Interviewer: How does an antibody hold a surface where greasy side chains sit beside two positively charged arginines, and much of the rest is loop with exposed backbone? The target is a pentapeptide repeat-containing protein from Alphaproteobacteria, perhaps one domain of it.
Target sequence: MHTIAKHHEEVLDLSGAFIRRTNLDGANLAKANLTGADCTNVSFRGANFSGAILDGTILRGADLSDAIGLDKAQLSKAIIDKSTVLPNYLR
Starting antibody, heavy-chain and light-chain variable domains: VH: EVQLVESGGGLVQPGRSLKLSCLASGSTSDLHDMKWIRQAPGKGLEWVASIDASGSDAYYADTVKGRFTISRDNARNTLYLQMTSLRSEDTALYYCAALYIDKSGGSSWFWGPGTVVTVSS VL: EIVLTQSPTTMAASPGEKVTLNCLASSSISYFTWYQQKSGASPKLWIYGASNLASGVPNRFSGSGSGTSYSLAISSMEAEDVATYYCLHSPYSAIWTFGAGTKLELK

Here is the predicted structure of the unmutated complex.
Amino acid sequence: MHTIAKHHEEVLDLSGAFIRRTNLDGANLAKANLTGADCTNVSFRGANFSGAILDGTILRGADLSDAIGLDKAQLSKAIIDKSTVLPNYLR
Amino acid sequence: EVQLVESGGGLVQPGRSLKLSCLASGSTSDLHDMKWIRQAPGKGLEWVASIDASGSDAYYADTVKGRFTISRDNARNTLYLQMTSLRSEDTALYYCAALYIDKSGGSSWFWGPGTVVTVSS
Amino acid sequence: EIVLTQSPTTMAASPGEKVTLNCLASSSISYFTWYQQKSGASPKLWIYGASNLASGVPNRFSGSGSGTSYSLAISSMEAEDVATYYCLHSPYSAIWTFGAGTKLELK
Repeated sequence: MHTIAKHHEEVLDLSGAFIRRTNLDGANLAKANLTGADCTNVSFRGANFSGAILDGTILRGADLSDAIGLDKAQLSKAIIDKSTVLPNYLR
Repeated sequence: EVQLVESGGGLVQPGRSLKLSCLASGSTSDLHDMKWIRQAPGKGLEWVASIDASGSDAYYADTVKGRFTISRDNARNTLYLQMTSLRSEDTALYYCAALYIDKSGGSSWFWGPGTVVTVSS
Repeated sequence: EIVLTQSPTTMAASPGEKVTLNCLASSSISYFTWYQQKSGASPKLWIYGASNLASGVPNRFSGSGSGTSYSLAISSMEAEDVATYYCLHSPYSAIWTFGAGTKLELK
């Protein structure tokens, strides 16, 4: 139970992070806190967003193709524009 | 696991230039946001500059804007701070810090031990 | 620009005493972190998201607060807790703002 018990103490907290233009394809972001993070032009292809907090998360130019567990409620709290690539099920 | 080691500090006269380096080793492909933070002797921590994972976008504290340039060379796993027009108030221990993101879950900030810059006549 | 004001500047506590350190933001903030720095060492992430203990932090530590007022508490002071504690706000993107620090000493 090591990793589950430590999730409350480990930083799944990327809030306010400045991570523009990086590759997080396939990353496990389940329940991650991305509040206010700058994810401009980040590749998140196939990443798991189940339960992730996207309040104020900047996703301009981010690639969310095939993202898993992303829903409209989460996305409505994020900052997106025409350059954001959404998964097919959210278009 | 990541280690950060700063270098390039030293004693310089006011008005001179100095370039700091921070070499990252270990799981460097999982490094993202990188920063310089400084600490004057006996004083608190002060953020100096940040650069995104690609090296394209940088932000600076007002106290260093126009004098310092942050850059990174991802092929060499090295972060830089080019300092010009140095002043006595730039005297500090300069830390490199990097955001590590584990794709399987989790993140943390790694810090180096710092490199000392002394600006004095 | 948001200013973080830490109080007290210096505090001394005997072993077993309850300790509370405060950080006041000049306007409401939503992302808040504490760092611990021991003499001669690099700062370490201590409490993130205002109330979550970083890995390896003893459970006698706790964090609380929201809006403009934040606190770090130690339920029972130990000698290894001697350090300077910095509050940190990371507003949009890459900018970090530190408080001036509270130096915690053993009485």

Designer: The site needs two kinds of chemistry side by side. Target Leu12, Leu14, Phe18, Ile19 and Leu24 favor greasy or aromatic partners, while target Arg20 and Arg21 favor negative charge. In the starting model, heavy-chain Asp52 and Asp57 form salt bridges with the arginines, heavy-chain Leu99 and Ile101 cover leucines, and the light-chain reaches target Ser15, Phe18 and Asp38. Numbers simply count along each chain. No experimental measurements were used: the structures and the binding effects alike are computational predictions.

Interviewer: Take glycine in place of heavy-chain Ser54, together with asparagine in place of heavy-chain Ser104. What do those serines do?

Designer: Ser54, in the second heavy-chain loop (CDR-H2), rests against target Arg21. Ser104, in the third loop (CDR-H3), only grazes target Asn28. The variant is predicted to bind worse, so the starting design remains the running best. The model no longer settles on a docking it can trust, so there are no new contacts to read. Glycine has no side chain to lay against Arg21, which may contribute, but the two changes can't be separated.

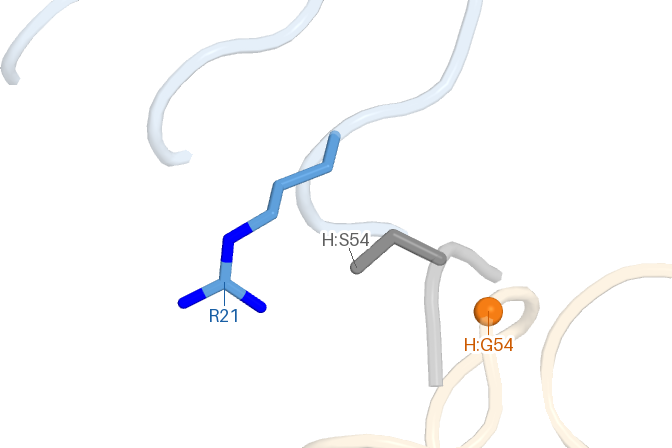
Glycine in place of heavy-chain Ser54, near target Arg21, with the old side chain in gray, the new one in orange and the target's residues in blue. The close-ups each come from a single predicted structure, whose polar contacts are dashed; the text goes by what most predictions agree on, which may be fewer bonds.

Interviewer: Next, three changes: valine in place of heavy-chain His32, tyrosine in place of heavy-chain Trp109, and asparagine in place of light-chain Tyr92.

Designer: His32, in CDR-H1, packs against target Ile19 and Thr22 and hydrogen-bonds to Thr22. Neither Trp109 nor Tyr92 has a lasting contact with the target. This variant is expected to enhance affinity and becomes the running best, with all three changes carried forward. Val32 keeps the packing on Ile19 and Thr22 without the hydrogen bond, Asn92 brushes target Gly16, and Tyr109 stays clear of the target. The whole pose shifts, and heavy-chain Asp33 loses its hydrogen bond to the backbone of target Phe18. Valine's greasy side chain probably suits Ile19, though the gain belongs to the trio.

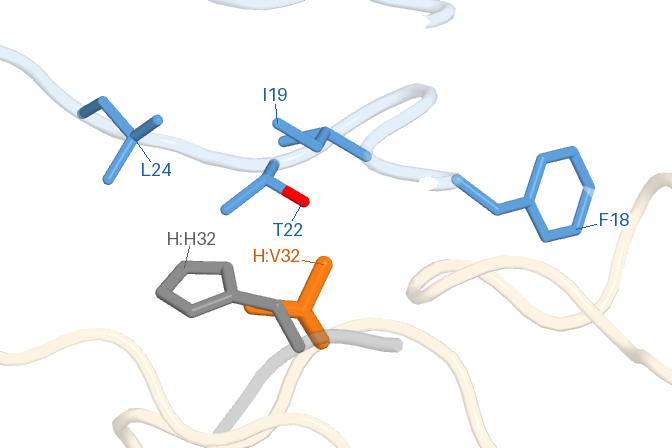
Valine in place of heavy-chain His32, beside target Phe18, Ile19, Thr22 and Leu24.

Interviewer: Now aspartate in place of heavy-chain Ser54, arginine in place of heavy-chain Tyr100, and serine in place of light-chain Pro91.

Designer: Ser54 still packs on target Arg21, while Tyr100 and Pro91 have no stable contact with the target. The variant is predicted to bind much worse, and the running best stands. Its docking is too uncertain to interpret. On charge alone, an aspartate near Arg21 looks reasonable, so the contacts don't explain the drop, and any of the three could be responsible.

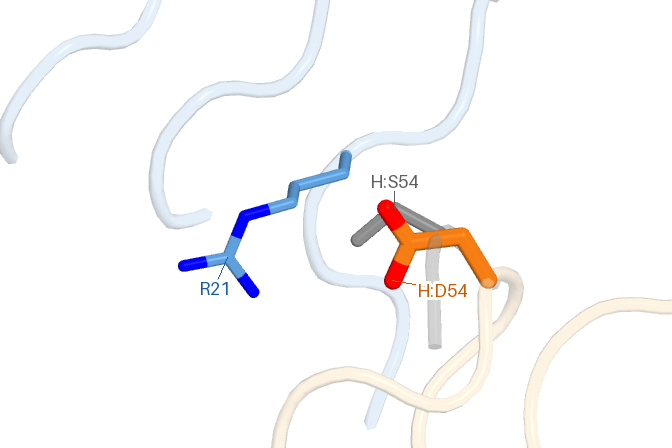
Aspartate in place of heavy-chain Ser54, near target Arg21.

Interviewer: What about glycine in place of heavy-chain Ala53, with serine in place of light-chain Tyr31?

Designer: Ala53 lightly touches target Arg20, Arg21 and Thr22. Tyr31, in CDR-L1, packs on target Ser15 and Thr35. Affinity is expected to fall, and neither change is kept. Gly53 grazes only Arg20, and Ser31 only Ser15. The pose moves, and the backbone of light-chain Gly49 gains a hydrogen bond to target Asp13. A likely reason is that the small serine gives up tyrosine's broad contact without enough in return.

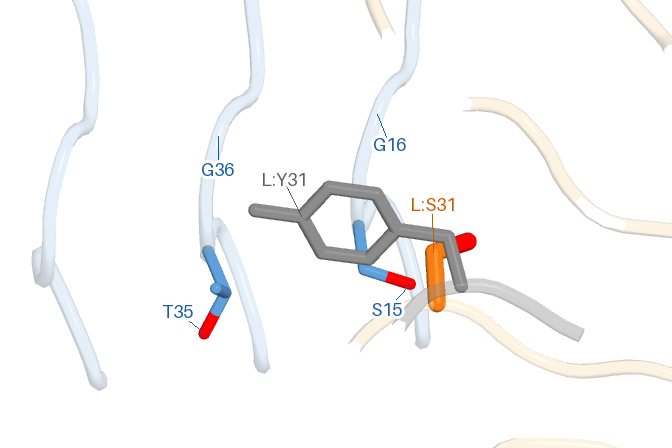
Serine in place of light-chain Tyr31, near target Ser15, Gly16, Thr35 and Gly36.

Interviewer: Suppose serine replaces light-chain Tyr31 again, now with threonine in place of heavy-chain Ala58 and serine in place of heavy-chain Gly105.

Designer: Tyr31 has the same packing on target Ser15 and Thr35. Ala58 makes no lasting contact, and Gly105 skims target Leu12 and Asn28. This one is also predicted to bind worse, leaving the running best unchanged. Ser31 makes only slight contact with Ser15 and Gly16, Ser105 drifts to target Glu10, and Thr58 touches nothing steadily. The Gly49 backbone bond to Asp13 appears here too, in another shifted pose. Again, the lost tyrosine packing probably isn't repaid.

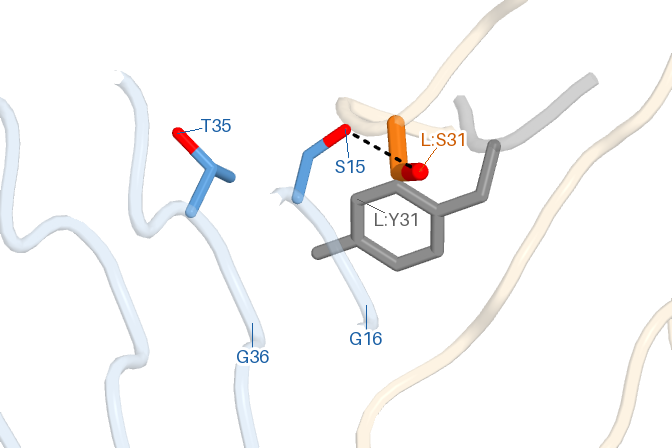
Serine in place of light-chain Tyr31, near target Ser15, Gly16, Thr35 and Gly36, in the variant that also changes heavy-chain Ala58 and Gly105.

Interviewer: And with heavy-chain Gly105 left alone, so just threonine in place of heavy-chain Ala58 and serine in place of light-chain Tyr31?

Designer: The starting contacts are as before: Tyr31 on target Ser15 and Thr35, Ala58 on nothing lasting. The variant is expected to reduce affinity, and the running best holds. Ser31 now has no durable contact at all. Light-chain Ser93 does gain hydrogen bonds to the backbone of target Gly36 and Asp38, but these apparently don't make up for tyrosine's lost packing. Restoring Gly105 is not enough to rescue the pair.

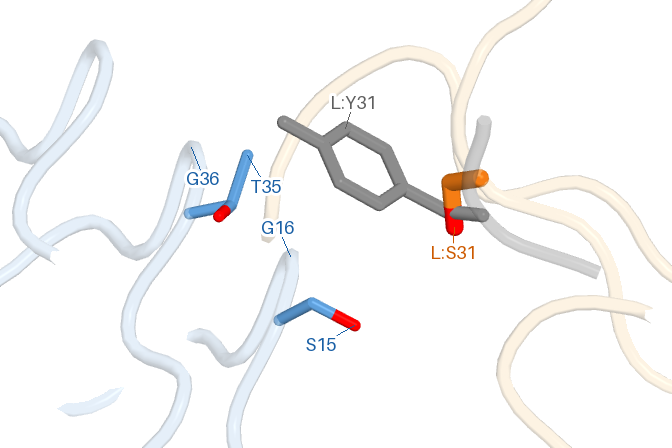
Serine in place of light-chain Tyr31, near target Ser15, Gly16, Thr35 and Gly36, in the variant that also changes heavy-chain Ala58.

Interviewer: Turn to the arginines. What about asparagine in place of heavy-chain Asp52, with aspartate in place of heavy-chain Gly105?

Designer: Asp52, in CDR-H2, packs on target Phe18 and Arg20 and forms a salt bridge with Arg21. Gly105 skims target Leu12 and Asn28. The prediction is much worse binding, so both changes are dropped. No trustworthy docking emerges. Asparagine is close to aspartate in size but has no charge, so losing the salt bridge is a plausible cause, though the new charge at position 105 may matter as well.

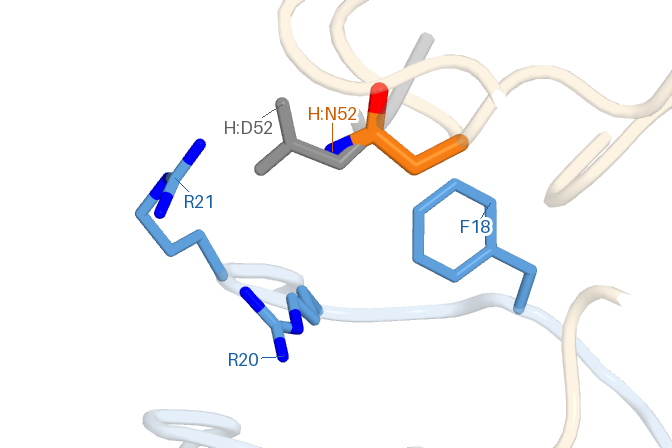
Asparagine in place of heavy-chain Asp52, near target Phe18, Arg20 and Arg21.

Interviewer: Could an aromatic side chain serve there? Consider tryptophan in place of heavy-chain Asp52 and tyrosine in place of heavy-chain Leu99.

Designer: Asp52 has the contacts just described, and Leu99, in CDR-H3, now only brushes target Ala17. Affinity is expected to drop sharply, and the running best is kept. The model again has no dependable pose. Tryptophan could in principle sit against Phe18, but it can't replace the negative charge facing Arg21. Leu99 changes as well, so the blame is shared.

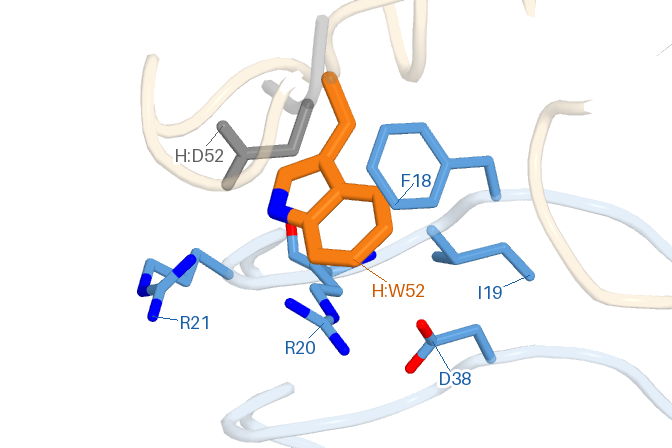
Tryptophan in place of heavy-chain Asp52, laid onto the earlier design's pose, near target Phe18, Ile19, Arg20, Arg21 and Asp38.

Interviewer: Then phenylalanine in place of heavy-chain Asp52, with leucine in place of light-chain Ser55?

Designer: Asp52 still bridges to target Arg21 and packs on Phe18 and Arg20, while Ser55, in CDR-L2, barely meets target Thr3. This variant too is predicted to bind much worse, and nothing is carried forward. Its docking can't be relied on. Phenylalanine is also uncharged, so the missing partner for Arg21 is again the likeliest reason, with some doubt because Ser55 changes too.

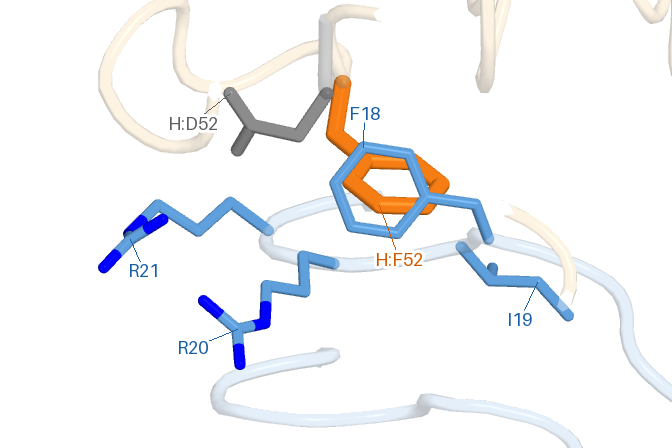
Phenylalanine in place of heavy-chain Asp52, laid onto the earlier design's pose, near target Phe18, Ile19, Arg20 and Arg21.

Interviewer: Back to the light-chain: serine in place of Tyr31 and serine in place of Pro91, both at once.

Designer: Tyr31 packs on target Ser15 and Thr35, and Pro91, in CDR-L3, has no steady partner. The pair is predicted to bind much better and becomes the running best. Ser31 now packs on Ser15 and hydrogen-bonds to both its side chain and its backbone. Ser91 brushes target Gly16. In the shifted pose, light-chain Ser90 hydrogen-bonds to the backbone of Gly16, and the backbone of Gly49 bonds to target Asp13. Small polar side chains probably suit this stretch once the loop sits close enough. Serine at position 31 came with losses in other company, so the gain can't be credited to it alone.

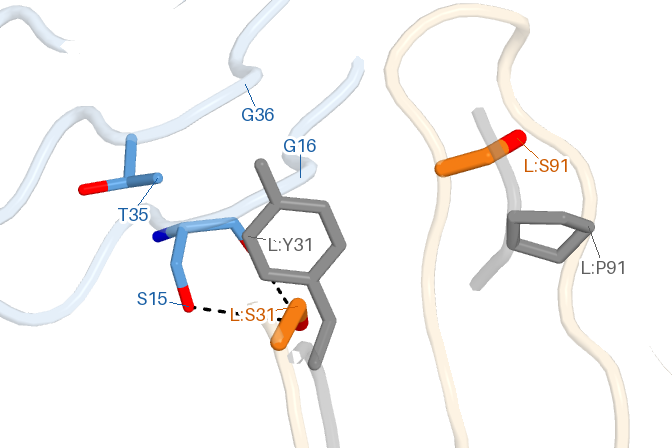
Serine in place of light-chain Tyr31 and of light-chain Pro91, near target Ser15, Gly16, Thr35 and Gly36.

Interviewer: What happens with glycine in place of heavy-chain Ser107 and arginine in place of heavy-chain Ser108?

Designer: Ser107 lightly touches target Leu12, Asp13 and Leu14, and Ser108 has no lasting contact. The variant is expected to enhance affinity, so both changes join the running best. Gly107 touches only Leu12, and Arg108 still doesn't engage the target. The pose shifts, and light-chain Tyr48 gains a hydrogen bond to the backbone of target Val11. That bond may help, but the contacts don't show which change brings it about.

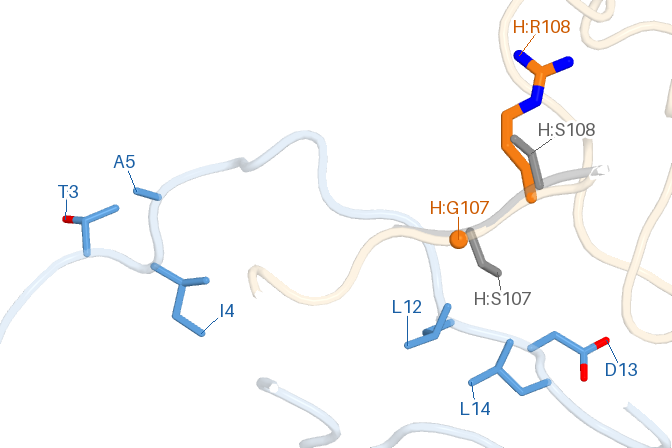
Glycine in place of heavy-chain Ser107 and arginine in place of heavy-chain Ser108, near target Thr3, Ile4, Ala5, Leu12, Asp13 and Leu14.

Interviewer: Now aspartate in place of heavy-chain Ser54, aspartate in place of heavy-chain Ile101, and proline in place of heavy-chain Gly107.

Designer: Ser54 packs on target Arg21, Ile101 sits among target Leu14, Ile19 and Leu24, and Gly107 grazes Leu12. Binding is predicted to be much worse, and the running best stays put. The model offers no pose worth reading. A charged aspartate is a poor match for the greasy surroundings of Ile101, which is a likely cause, although three changes arrive together.

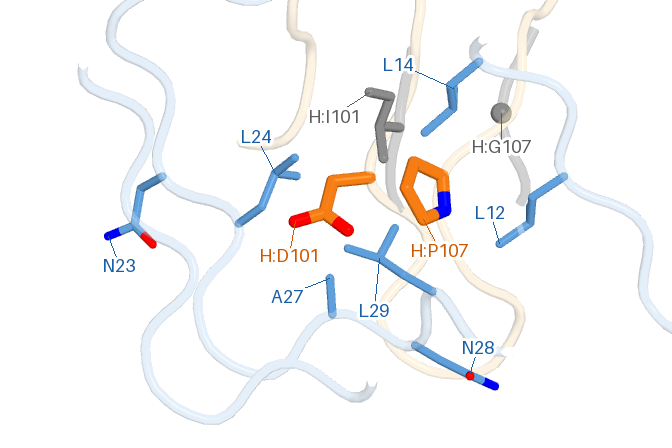
Aspartate in place of heavy-chain Ile101 and proline in place of heavy-chain Gly107, near target Leu12, Leu14, Asn23, Leu24, Ala27, Asn28 and Leu29.

Interviewer: Does tryptophan in place of heavy-chain Asp52 fare differently in this newer background, with asparagine in place of heavy-chain Gly105?

Designer: Asp52 now packs on target Phe18 and keeps its salt bridge with Arg21, and Gly105 skims Leu12 and Asn28. The variant is expected to reduce affinity by a large margin, so Asp52 and Gly105 remain. Once more the docking is unreliable. The loss of negative charge opposite Arg21 fits this result as it fits the other replacements of Asp52, but Gly105 is not cleared.

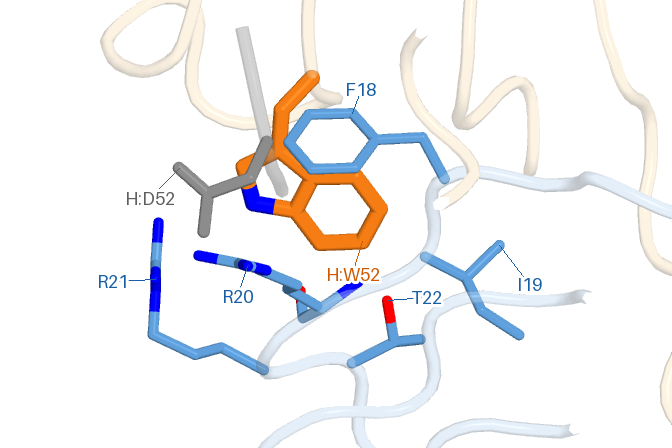
Tryptophan in place of heavy-chain Asp52, near target Phe18, Ile19, Arg20, Arg21 and Thr22, in the variant that also changes heavy-chain Gly105.

Interviewer: Consider tyrosine in place of heavy-chain Ala53, aspartate in place of heavy-chain Ser54, and proline in place of light-chain Ser93.

Designer: Ala53 brushes target Arg20, Arg21 and Thr22, Ser54 packs on Arg21, and light-chain Ser93 packs on Phe18. The variant is predicted to bind worse, and the running best is unchanged. Yet the contacts look richer: Tyr53 packs on Thr22, Asp54 forms a salt bridge with Arg21, heavy-chain Ser56 hydrogen-bonds to Arg21, and Pro93 packs on Gly16, Phe18 and Asp38. They don't explain the loss.

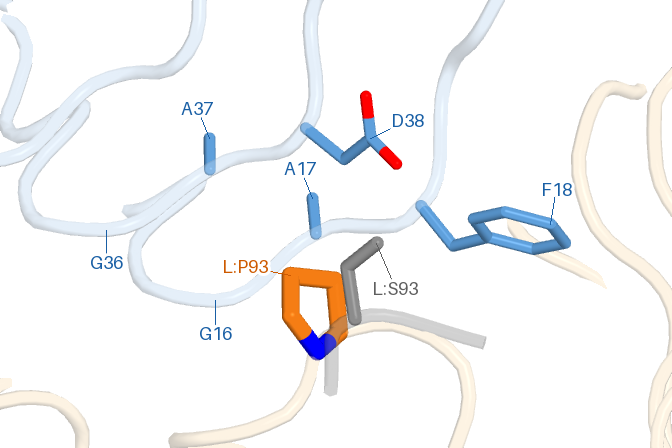
Proline in place of light-chain Ser93, near target Gly16, Ala17, Phe18, Gly36, Ala37 and Asp38.

Interviewer: And asparagine in place of light-chain Ser93, with alanine in place of heavy-chain Ser50?

Designer: Ser93 packs on target Phe18, while Ser50 has no settled contact. Affinity is expected to decline, so both serines stay. Asn93 packs on Gly16, Phe18 and Asp38 and adds a backbone-to-backbone hydrogen bond with Phe18, while Ala50 remains out of contact. Here too the visible contacts increase while the prediction falls, and they give no reason.

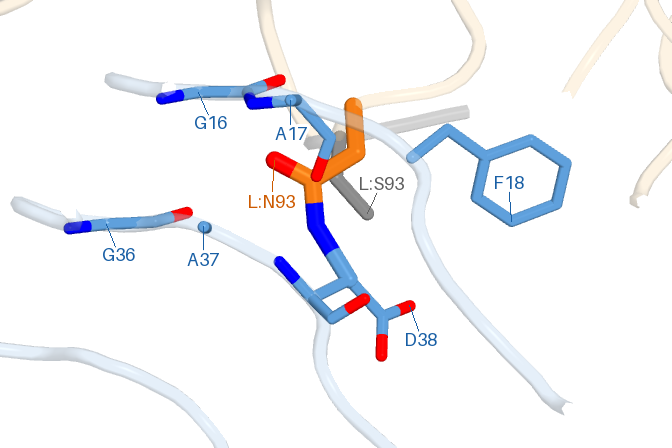
Asparagine in place of light-chain Ser93, near target Gly16, Ala17, Phe18, Gly36, Ala37 and Asp38.

Interviewer: What if glutamate takes the place of heavy-chain Asp33, and aspartate that of heavy-chain Ser56?

Designer: Asp33 packs on target Phe18, and Ser56 barely reaches Arg21. The pair is predicted to bind worse, leaving the running best as it was. Glu33 still packs on Phe18, and Asp56 packs more fully on Arg21, but light-chain Ser93 loses its packing on Phe18. That loss may outweigh the extra contact, though neither change can be singled out.

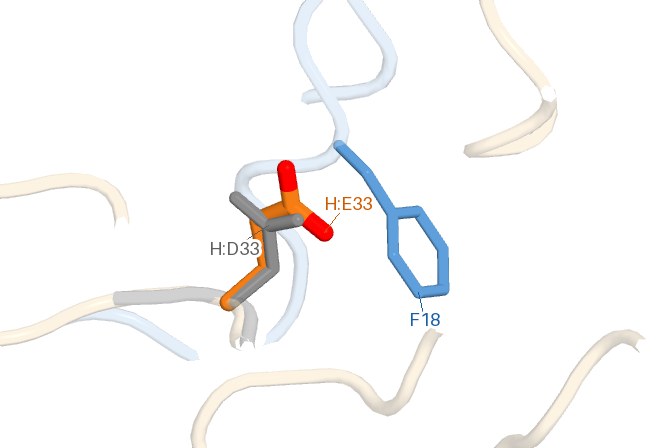
Glutamate in place of heavy-chain Asp33, near target Phe18.

Interviewer: Next, tryptophan in place of heavy-chain Ala53 and lysine in place of heavy-chain Tyr59.

Designer: Ala53 touches target Arg20, Arg21 and Thr22 lightly, and Tyr59 packs on Phe18. This variant is expected to reduce affinity and is set aside. Trp53 packs on Arg21 and Thr22, and Lys59 stays on Phe18 but lies close to Arg20. Heavy-chain Ile101 loses Ile19 and Leu24, and light-chain Ser93 loses Phe18. Placing lysine's positive charge near Arg20 is a likely penalty.

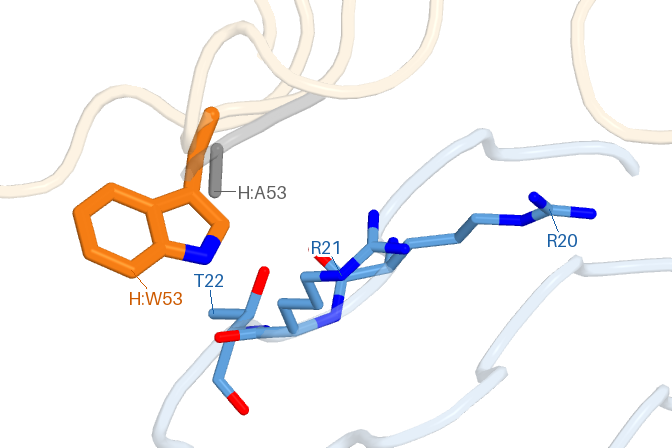
Tryptophan in place of heavy-chain Ala53, near target Arg20, Arg21 and Thr22.

Interviewer: And threonine in place of heavy-chain Val32, serine in place of heavy-chain Gly105, and proline in place of light-chain Ser91?

Designer: Val32 packs on target Ile19 and Thr22, Gly105 skims Leu12 and Asn28, and Ser91 has no steady contact. Binding is predicted to be much worse, so the running best keeps all three residues. The docking can't be trusted. Threonine is close to valine in size but more polar, which may suit Ile19 less well. Still, the three changes are tangled together.

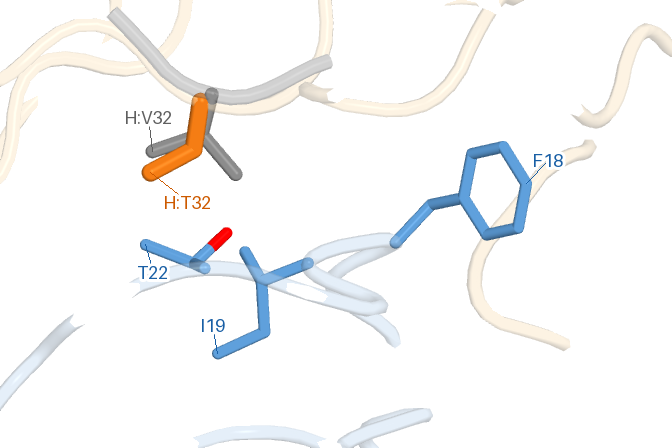
Threonine in place of heavy-chain Val32, near target Phe18, Ile19 and Thr22.

Interviewer: Which design is best overall, then?

Designer: The variant with heavy-chain Gly107 and Arg108, built on the earlier gains. Relative to the start it also carries heavy-chain Val32 and Tyr109 and light-chain Ser31, Ser91 and Asn92. It is predicted to bind much better than the starting design.
Final antibody, heavy-chain and light-chain variable domains: VH: EVQLVESGGGLVQPGRSLKLSCLASGSTSDLVDMKWIRQAPGKGLEWVASIDASGSDAYYADTVKGRFTISRDNARNTLYLQMTSLRSEDTALYYCAALYIDKSGGGRYFWGPGTVVTVSS VL: EIVLTQSPTTMAASPGEKVTLNCLASSSISSFTWYQQKSGASPKLWIYGASNLASGVPNRFSGSGSGTSYSLAISSMEAEDVATYYCLHSSNSAIWTFGAGTKLELK

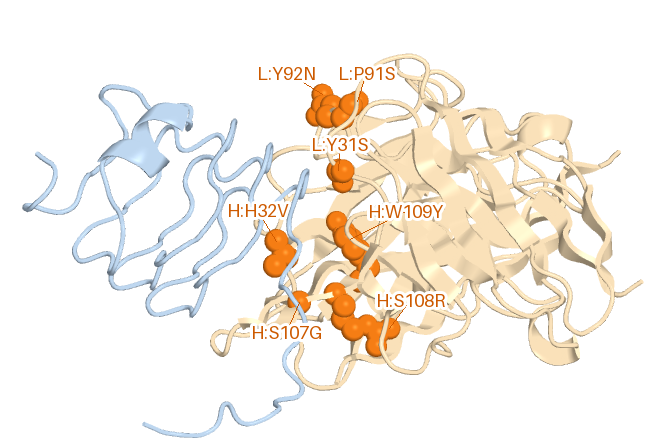
The whole final complex, with the target in pale blue, the antibody in pale orange, and the side chains that differ from the start as orange spheres.

Interviewer: What does this target want from a binder?

Designer: The predictions favor negative charge facing target Arg20 and Arg21. Heavy-chain Asp52 is the clearest case: asparagine, phenylalanine and tryptophan all come with large predicted losses, though always alongside another change. Asp57 bridges both arginines and was never varied. More acid is not automatically better, since aspartate at heavy-chain position 54 never appears in an improved variant, even when it forms a salt bridge.

Around the greasy residues, the predictions favor keeping heavy-chain Val32 against Ile19, Ile101 among Leu14, Ile19 and Leu24, and Tyr59 on Phe18. They advise against charge at position 101 and positive charge at 59, with the doubt that comes from combined changes. Heavy-chain Lys103, also untested, holds the backbone near Asp25 and Asn28.

On the light-chain side, small polar residues suit target Ser15 and Gly16, but context matters: Ser31 does well alongside Ser91 and poorly in the three variants without it. Ser93 is best left alone, as is heavy-chain Gly105, whose replacements all accompany losses. Finally, more contacts don't guarantee a better prediction, as both replacements of Ser93 show.